# A nanobody against an HTH rpiR-type domain

The nanobody covers two helical stretches of its target, an HTH rpiR-type domain-containing protein from Mesorhizobium, along with the loop that joins them. On this surface, leucine and isoleucine side chains lie among lysines, arginines and small polar residues.

Target sequence: MKDAISATRPAIASSSGTASAACVPPSDLTALKQRLIGNSRALSKVVTRIARFALENPAEIAMSNGRKIANLLAVSPSSVTRFATALGFQNYAELRRFFQREVIKARQARN

Starting nanobody: DVQLVESGGGLVQAGGSLGLSCAASGTIPDIFYAGWYRQAPGKQREMVATSLFETSTFYADSAKGRFTISRDNAKNTVYLQMNSLKPEDTAVYYCNYFAYGGSDKGKDYWGQGTQVTVSS

A model of the two together, with the target as the first chain:
């Protein structure tokens, strides 16, 4: 069962209440890719452009705040925020920290 | 109107290999992903392999290590090489594109399917 749902409120459980898979950030890059495919119908073209950039340039995401990414891609800062929340992160900063961890893991695996 | 045509299906012995292809009748712009799904009798359709933005791939656990997805954008074609086939791989295989096509709302494109049968 690859898309389990986490509950976060009093009326909990997978089938009840206020929780969804989108409220839980992906644990690794593979999970992030699965989330993008699973959420594809809910993503706008602009958010999808940001997603492509992030997968092609993970180090740039890891190094840059949301305003810089918005400028680089000529998108609104709110679109960068929506990209992060669509993947289950609370905000762009949390998504950035995720990418920092993944970039470090990839460099260590090459050694 | 773009049509997807799968080919390469057929009957093969367990342990054998098959290569599937899916040709699109024209260019599909702004592709989010292209890939392969399968549906065995009495089961739900499941994803097998997906080429996300042509830069990343995702495989179902049942396909990892045996199947390889690839794309040739010049020919508007996506391929699935299937090795070490097992009887449980028997299914109708469908190619799928999900793309924005220049709009803000994505659209699915599906082929009609090609039968793969793996005998023991």
């Amino acid at each position: 069962m690859k898309d389990a749902i986490s509950a976060t409120r009093p009326a909990i459980a997978s089938s009840s209440g206020t929780a969804s898979a989108a409220c839980v950030p992906p644990s690794d890059l593979t999970a992030l890719k699965q989330r993008l495919i699973g959420n594809s119908r809910a993503l706008s073209k602009v958010v999808t452009r940001i997603a492509r950039f992030a997968l092609e340039n993970p180090a740039e995401i890891a190094m840059s705040n949301g305003r810089k990414i918005a400028n680089l891609l000529a998108v609104s800062p709110s679109s960068v925020t929506r990209f992060a929340t669509a993947l289950g992160f609370q905000n762009y900063a949390e998504l950035r920290r995720f990418f920092q961890r993944e970039v470090i893991k990839a460099r260590q695996a090459r050694n | 109107d773009v049509q997807l045509v799968e080919s390469g299906g057929g009957l093969v012995q367990a342990g054998g290999s098959l290569g599937l292809s899916c040709a699109a009748s024209g260019t599909i712009p702004d592709i989010f992903y292209a890939g392969w799904y399968r549906q065995a009798p009495g089961k739900q359709r499941e994803m097998v392999a997906t080429s996300l933005f042509e830069t990343s791939t995702f495989y179902a656990d049942s396909a990892k290590g045996r199947f390889t997805i690839s794309r040739d954008n010049a020919k508007n074609t996506v391929y699935l090489q299937m090795n070490s086939l097992k009887p449980e791989d028997t299914a109708v295989y469908y190619c799928n594109y999900f793309a924005y096509g220049g709009s803000d709302k994505g659209k699915d494109y599906w082929g009609q399917g090609t039968q793969v049968t793996v005998s023991s």

All structures and binding outcomes here are computational estimates, and none has been measured. Residues are numbered sequentially along each chain, not by an antibody scheme.

One target helix carries Lys33, Ile37, Ser40 and Arg41, and the other runs from Lys45 to Glu56. Each variant is built on and compared with the template, the best design so far, which at first is the starting nanobody.

## CDR2 across the two helices

The first replacement is leucine 52 to glutamate in CDR2, where the leucine rests against target Lys33 and Leu55. Predicted affinity falls sharply, and the model cannot place the nanobody reliably. Although glutamate could in principle pair with the lysine, the cost of burying a charge beside Leu55 probably outweighs that attraction.

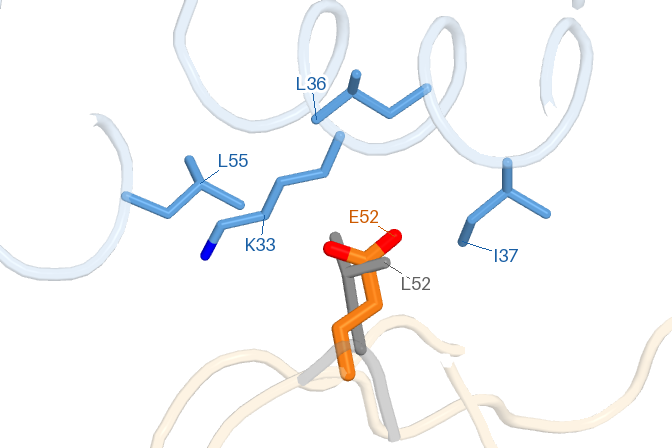
Leucine 52 (gray) to glutamate (orange), overlaid on the template's pose, with target Lys33, Leu36, Ile37 and Leu55 in blue. Here and below, any dashes link polar atoms that lie close in one sampled model; the text goes by what most predictions agree on, which may be fewer bonds.

Serine 56 to glutamine in CDR2 comes with aspartate 104 to tyrosine in CDR3. The serine touches target Lys33, while the aspartate only grazes target Ser44 and Lys45. The modelled interaction is about as strong as before, and the template stays. Binder Gln56 lies against target Lys33 and Leu55, hydrogen bonding to the lysine and to the leucine's backbone, while binder Tyr104 remains peripheral. Losses elsewhere may cancel these gains: binder Phe53 leaves target Thr48, binder Tyr100 loses its hydrogen bond to that threonine, and binder Thr55 leaves target Glu56.

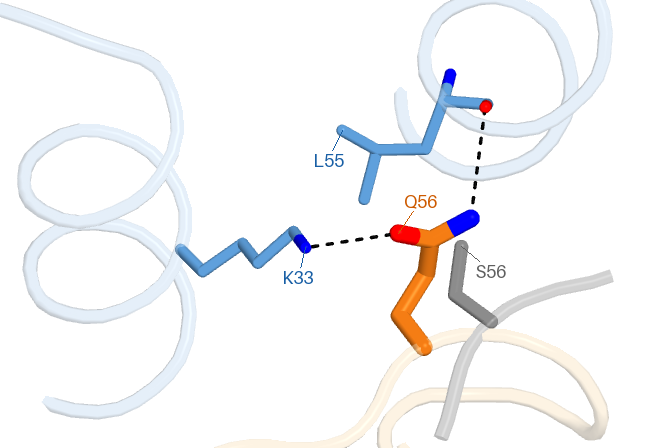
Serine 56 to glutamine, with target Lys33 and Leu55.

Another variant pairs phenylalanine 53 to leucine with aspartate 104 to tryptophan. The CDR2 phenylalanine lies along target Thr48, Ala51, Arg52 and Leu55, and the aspartate sits at the rim. By the model, this variant is far less likely to bind, and it has no dependable pose. Leucine may cover too little of the helix, but the bulky tryptophan could also be responsible.

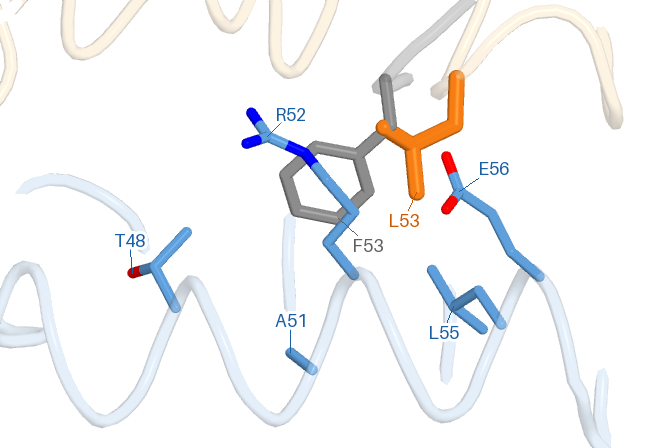
Phenylalanine 53 to leucine, with target Thr48, Ala51, Arg52, Leu55 and Glu56.

## CDR1 and CDR3 around the connecting loop

In CDR1, aspartate 30 to glutamate is combined with tyrosine 33 to glutamate. The aspartate forms a salt bridge with target Lys45, and the tyrosine leans on target Ile37. The modelled interaction gets much weaker, leaving no trustworthy contacts to inspect. Putting a carboxylate against isoleucine seems more damaging than lengthening an existing acid, though the two effects are not separated.

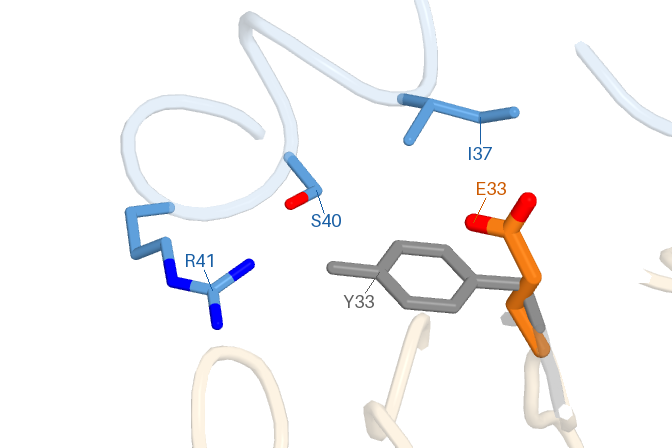
Tyrosine 33 to glutamate, overlaid on the template's pose, with target Ile37, Ser40 and Arg41.

In CDR3, phenylalanine 98 to tryptophan accompanies aspartate 104 to glutamate. The phenylalanine sits against target Ser40 and Arg41, while the aspartate hardly reaches the target. There is a large fall in predicted affinity, and the docking becomes uncertain. The larger indole may not fit at the end of this helix, although the glutamate could contribute.

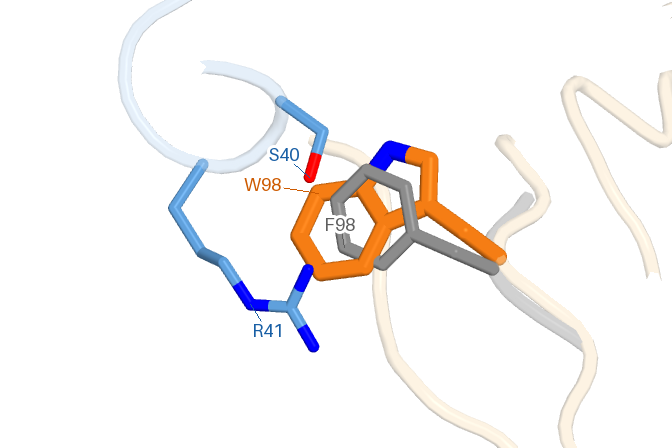
Phenylalanine 98 to tryptophan, overlaid on the template's pose, with target Ser40 and Arg41.

Tyrosine 33 to isoleucine, made alone, exchanges the ring on target Ile37 for a branched aliphatic group. The model rates binding much less likely and settles on no convincing arrangement. Hydrophobicity alone appears insufficient here, and the position may need a flat ring, a polar group or both.

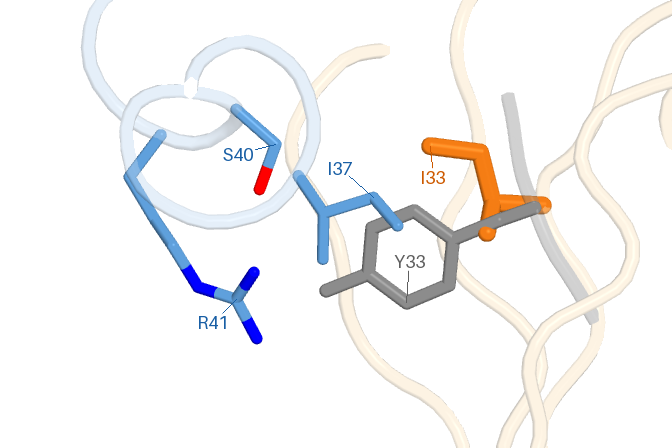
Tyrosine 33 to isoleucine, overlaid on the template's pose, with target Ile37, Ser40 and Arg41.

Tyrosine 100 to phenylalanine removes a hydroxyl from CDR3. The tyrosine contacts target Ser44, Lys45 and Thr48, and hydrogen bonds to Thr48 and the backbone of target Leu43. Predicted affinity is essentially unchanged, so the template keeps tyrosine. The new ring retains the packing but loses both hydrogen bonds, and the nanobody shifts. Binder Tyr33 now hydrogen bonds to target Ser40, the backbone of binder Thr57 does so to target Lys33, and binder Leu52 reaches target Ile37, while binder Phe53 and Ser56 lose some contact. The ring probably does most of the work, with the rearrangement perhaps compensating for the hydroxyl.

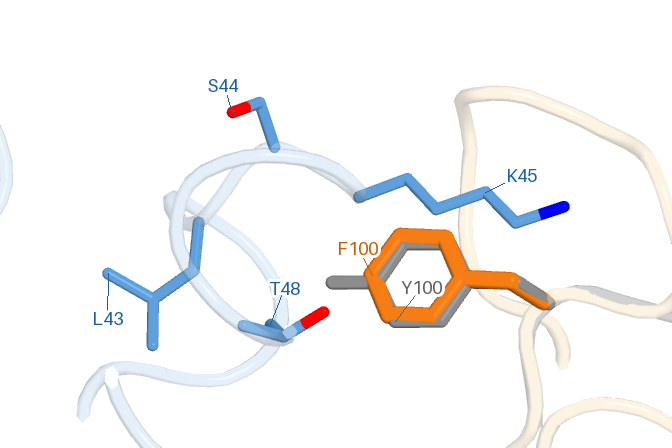
Tyrosine 100 to phenylalanine, with the template overlaid on the new pose beside target Leu43, Ser44, Lys45 and Thr48.

Phenylalanine 98 to valine puts a small branched side chain where the ring meets target Ser40 and Arg41. The modelled interaction weakens greatly, and no reliable complex emerges. Valine is probably too short, and it lacks the aromatic face that can lie favorably against arginine.

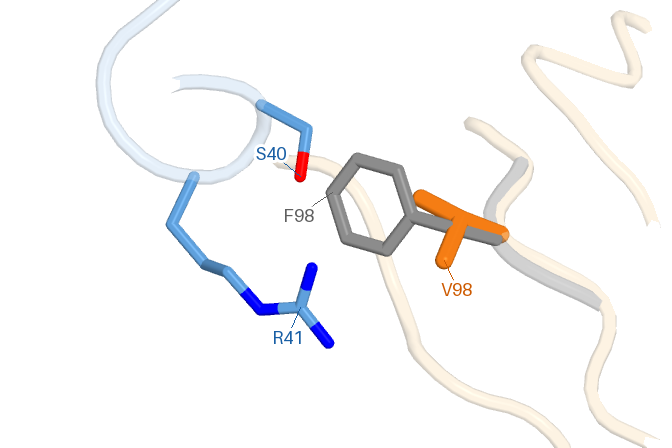
Phenylalanine 98 to valine, overlaid on the template's pose, with target Ser40 and Arg41.

## Nonpolar side chains on the helix faces

Phenylalanine 53 to leucine and phenylalanine 98 to leucine together replace a ring on each helix, one spanning target Thr48 to Leu55 and the other covering target Ser40 and Arg41. Predicted affinity falls steeply, with the nanobody's position left in doubt. Loss of broad, flat contact surfaces is a plausible cause, but neither replacement can be singled out.

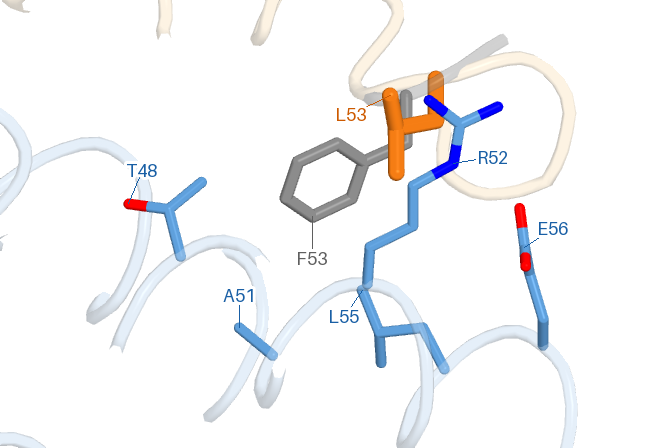
Phenylalanine 53 to leucine, overlaid on the template's pose, with target Thr48, Ala51, Arg52, Leu55 and Glu56.

Leucine 52 to arginine brings a positive charge to the site touching target Lys33 and Leu55. This variant is much less likely to bind, by the model, and lacks a credible pose. Repulsion from the lysine may contribute, but since glutamate fares similarly, the simpler inference is that the site needs a compact nonpolar group.

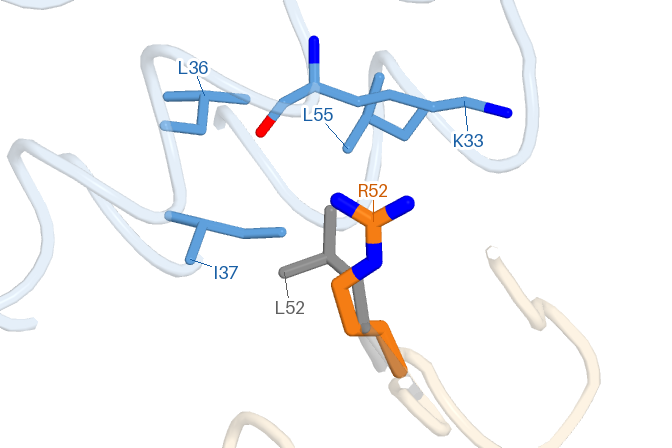
Leucine 52 to arginine, with target Lys33, Leu36, Ile37 and Leu55.

Phenylalanine 98 to isoleucine replaces the ring on target Ser40 and Arg41 with a side chain one carbon larger than valine. The result is a far weaker modelled interaction, with no well-defined contacts. The extra carbon apparently cannot stand in for the reach and flatness of a phenyl ring.

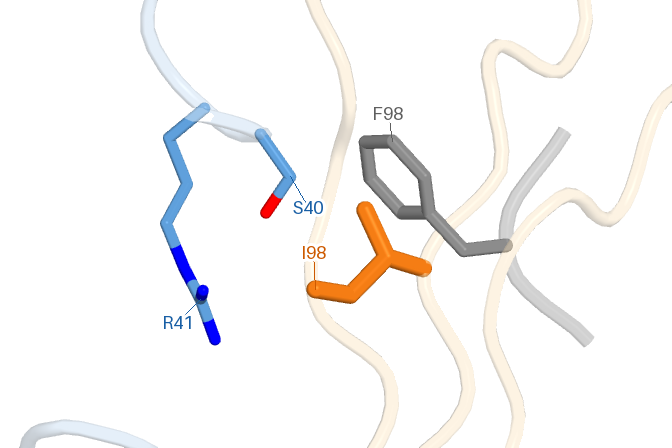
Phenylalanine 98 to isoleucine, with target Ser40 and Arg41.

## Along the helix from target Thr30 to Arg41

Serine 56 to lysine lengthens the small CDR2 residue that touches target Lys33. Predicted affinity falls, and the model is unsure where the nanobody sits. Because the long but neutral glutamine is tolerated here, repulsion between the two lysines is a likelier cause than size.

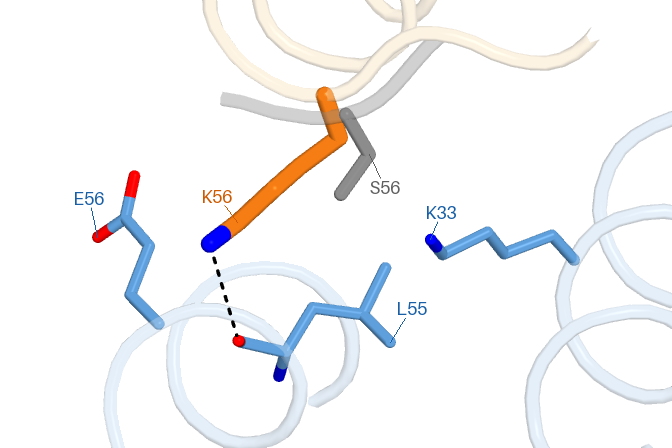
Serine 56 to lysine, with target Lys33, Leu55 and Glu56.

Phenylalanine 58 to valine removes a CDR2 ring that lies over target Thr30, Gln34 and Ile37. Predicted affinity rises, and this variant becomes the template. Binder Val58 touches target Lys33, Gln34 and Ile37. Binder Tyr33 gains packing and a hydrogen bond with target Ser40, while binder Thr55 slips away from target Glu56. The smaller side chain may let the nanobody settle more comfortably along the helix, so part of the benefit could arise in CDR1.

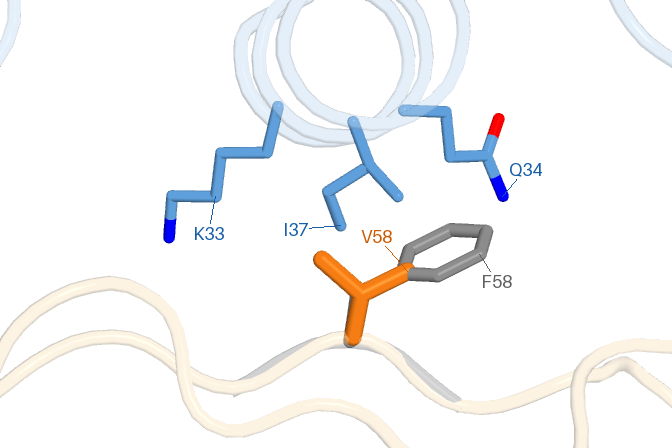
Phenylalanine 58 to valine, with the earlier binder overlaid on the new pose beside target Lys33, Gln34 and Ile37.

On the Val58 template, tyrosine 33 to histidine changes the ring that contacts target Ile37 and Ser40 and hydrogen bonds to that serine. The modelled interaction gets stronger, and histidine is carried forward. Binder His33 keeps the isoleucine contact and the hydrogen bond, and binder Ser56 gains a hydrogen bond to target Lys33. Unlike isoleucine or glutamate, histidine preserves a flat ring with a polar edge, and its smaller size may fit the gap better than tyrosine.

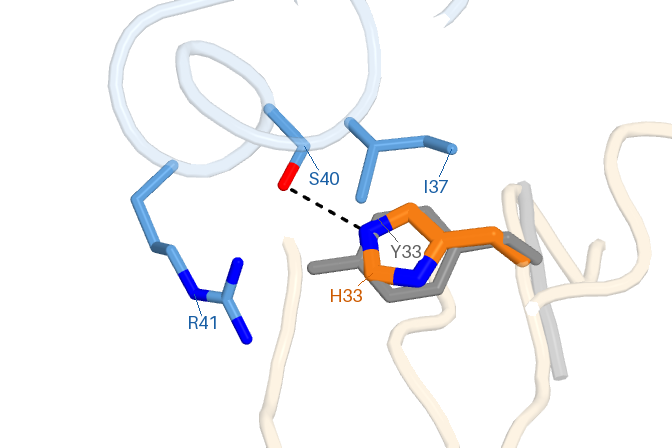
Tyrosine 33 to histidine, with target Ile37, Ser40 and Arg41.

With binder His33 and Val58 in place, phenylalanine 98 to glutamate swaps the ring on target Ser40 and Arg41 for an acid. Binding becomes far less likely by the model, which finds no secure placement. Target Arg41 already has a salt-bridge partner in binder Asp108, so a second acid probably adds little while sacrificing the ring's packing.

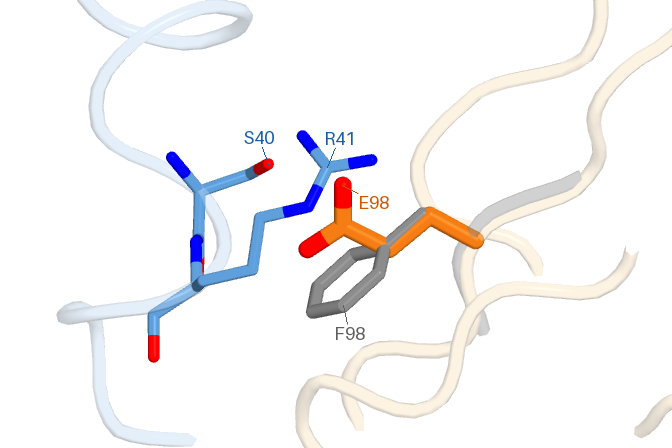
Phenylalanine 98 to glutamate, overlaid on the template's pose, with target Ser40 and Arg41.

## CDR2 between target Lys33 and Glu56

Threonine 55 to asparagine alters a CDR2 residue that only brushes target Glu56 in this template. Predicted affinity holds about level, and threonine is retained. Binder Asn55 makes no consistent contact with the target, while binder Leu52 picks up target Leu36. This edge position seems to contribute little with either polar side chain.

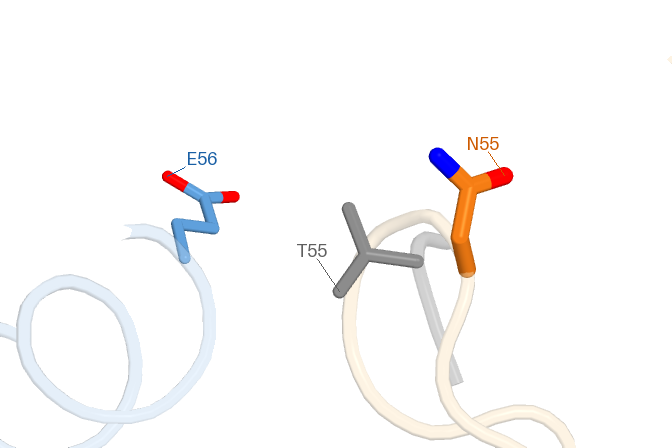
Threonine 55 to asparagine, with target Glu56.

Serine 56 to arginine replaces a residue that now both touches and hydrogen bonds to target Lys33. The modelled interaction becomes much weaker, and its geometry is unreliable. As with lysine at this position, like charges probably repel, and arginine's side chain cannot accept a hydrogen bond from the target lysine as serine's can.

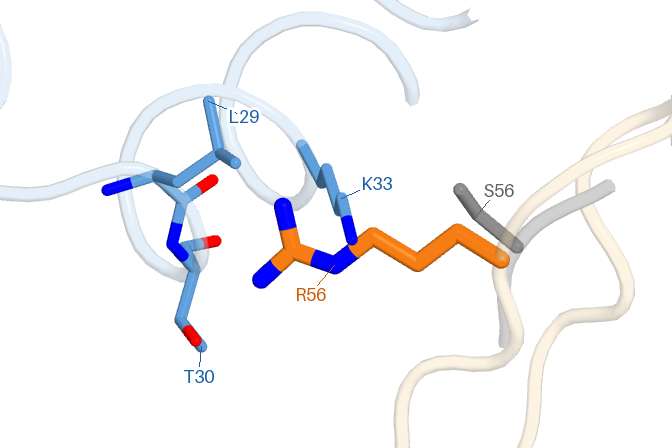
Serine 56 to arginine, overlaid on the template's pose, with target Leu29, Thr30 and Lys33.

Leucine 52 to isoleucine is paired with lysine 107 to tyrosine. The leucine now contacts target Lys33, Ile37 and Leu55, whereas the CDR3 lysine has no persistent target partner. Predicted affinity rises, and both replacements join the template. Binder Ile52 keeps the same neighbors, and binder Tyr107 also makes no lasting contact. The pose shifts: binder Asp30 gains packing against target Lys45, binder Phe53 leaves target Leu55, and binder Val58 leaves target Lys33 and Ile37. Isoleucine preserves the nonpolar character of position 52, but the contacts do not explain the gain, and neither replacement can be credited alone.

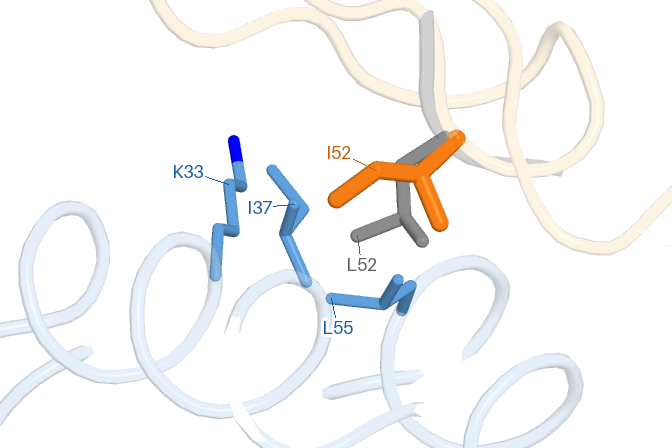
Leucine 52 to isoleucine, with the earlier binder overlaid on the new pose beside target Lys33, Ile37 and Leu55.

## The whole interface

The best design carries tyrosine 33 to histidine, leucine 52 to isoleucine, phenylalanine 58 to valine and lysine 107 to tyrosine. Its predicted affinity is far above that of the starting nanobody, and its interface is modelled with confidence.

Final nanobody: DVQLVESGGGLVQAGGSLGLSCAASGTIPDIFHAGWYRQAPGKQREMVATSIFETSTVYADSAKGRFTISRDNAKNTVYLQMNSLKPEDTAVYYCNYFAYGGSDKGYDYWGQGTQVTVSS

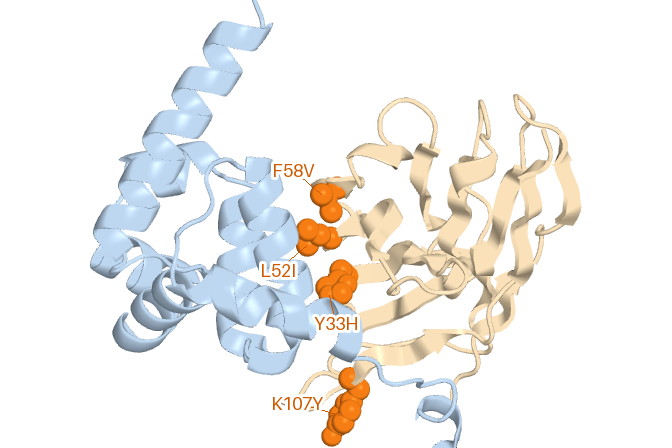
The final complex, with the target in pale blue, the nanobody in pale orange and side chains that differ from the start as orange spheres.

Against this target, the predictions favor a binder that lays aromatic rings across the helices and their connecting loop. The clearest case is binder Phe98 on target Ser40 and Arg41. Binder Phe53 on target Thr48, Ala51 and Arg52 also seems worth keeping, though it is only replaced alongside other changes. Binder position 100 accepts tyrosine or phenylalanine. Binder Phe32 covers target Leu36, Ser40, Leu43 and Thr48, and binder Asp30 and Asp108 form salt bridges with target Lys45 and Arg41 respectively, but their individual importance is untested.

Around target Ile37, the predictions favor compact binder side chains: a small polar ring at 33 that hydrogen bonds to target Ser40, isoleucine or leucine at 52, and valine over phenylalanine at 58. Binder position 56, beside target Lys33, suits a neutral polar residue. The predictions disfavor either charge at binder position 52, a positive charge at 56, and giving up the ring at 33 or 98 for an aliphatic or acidic side chain.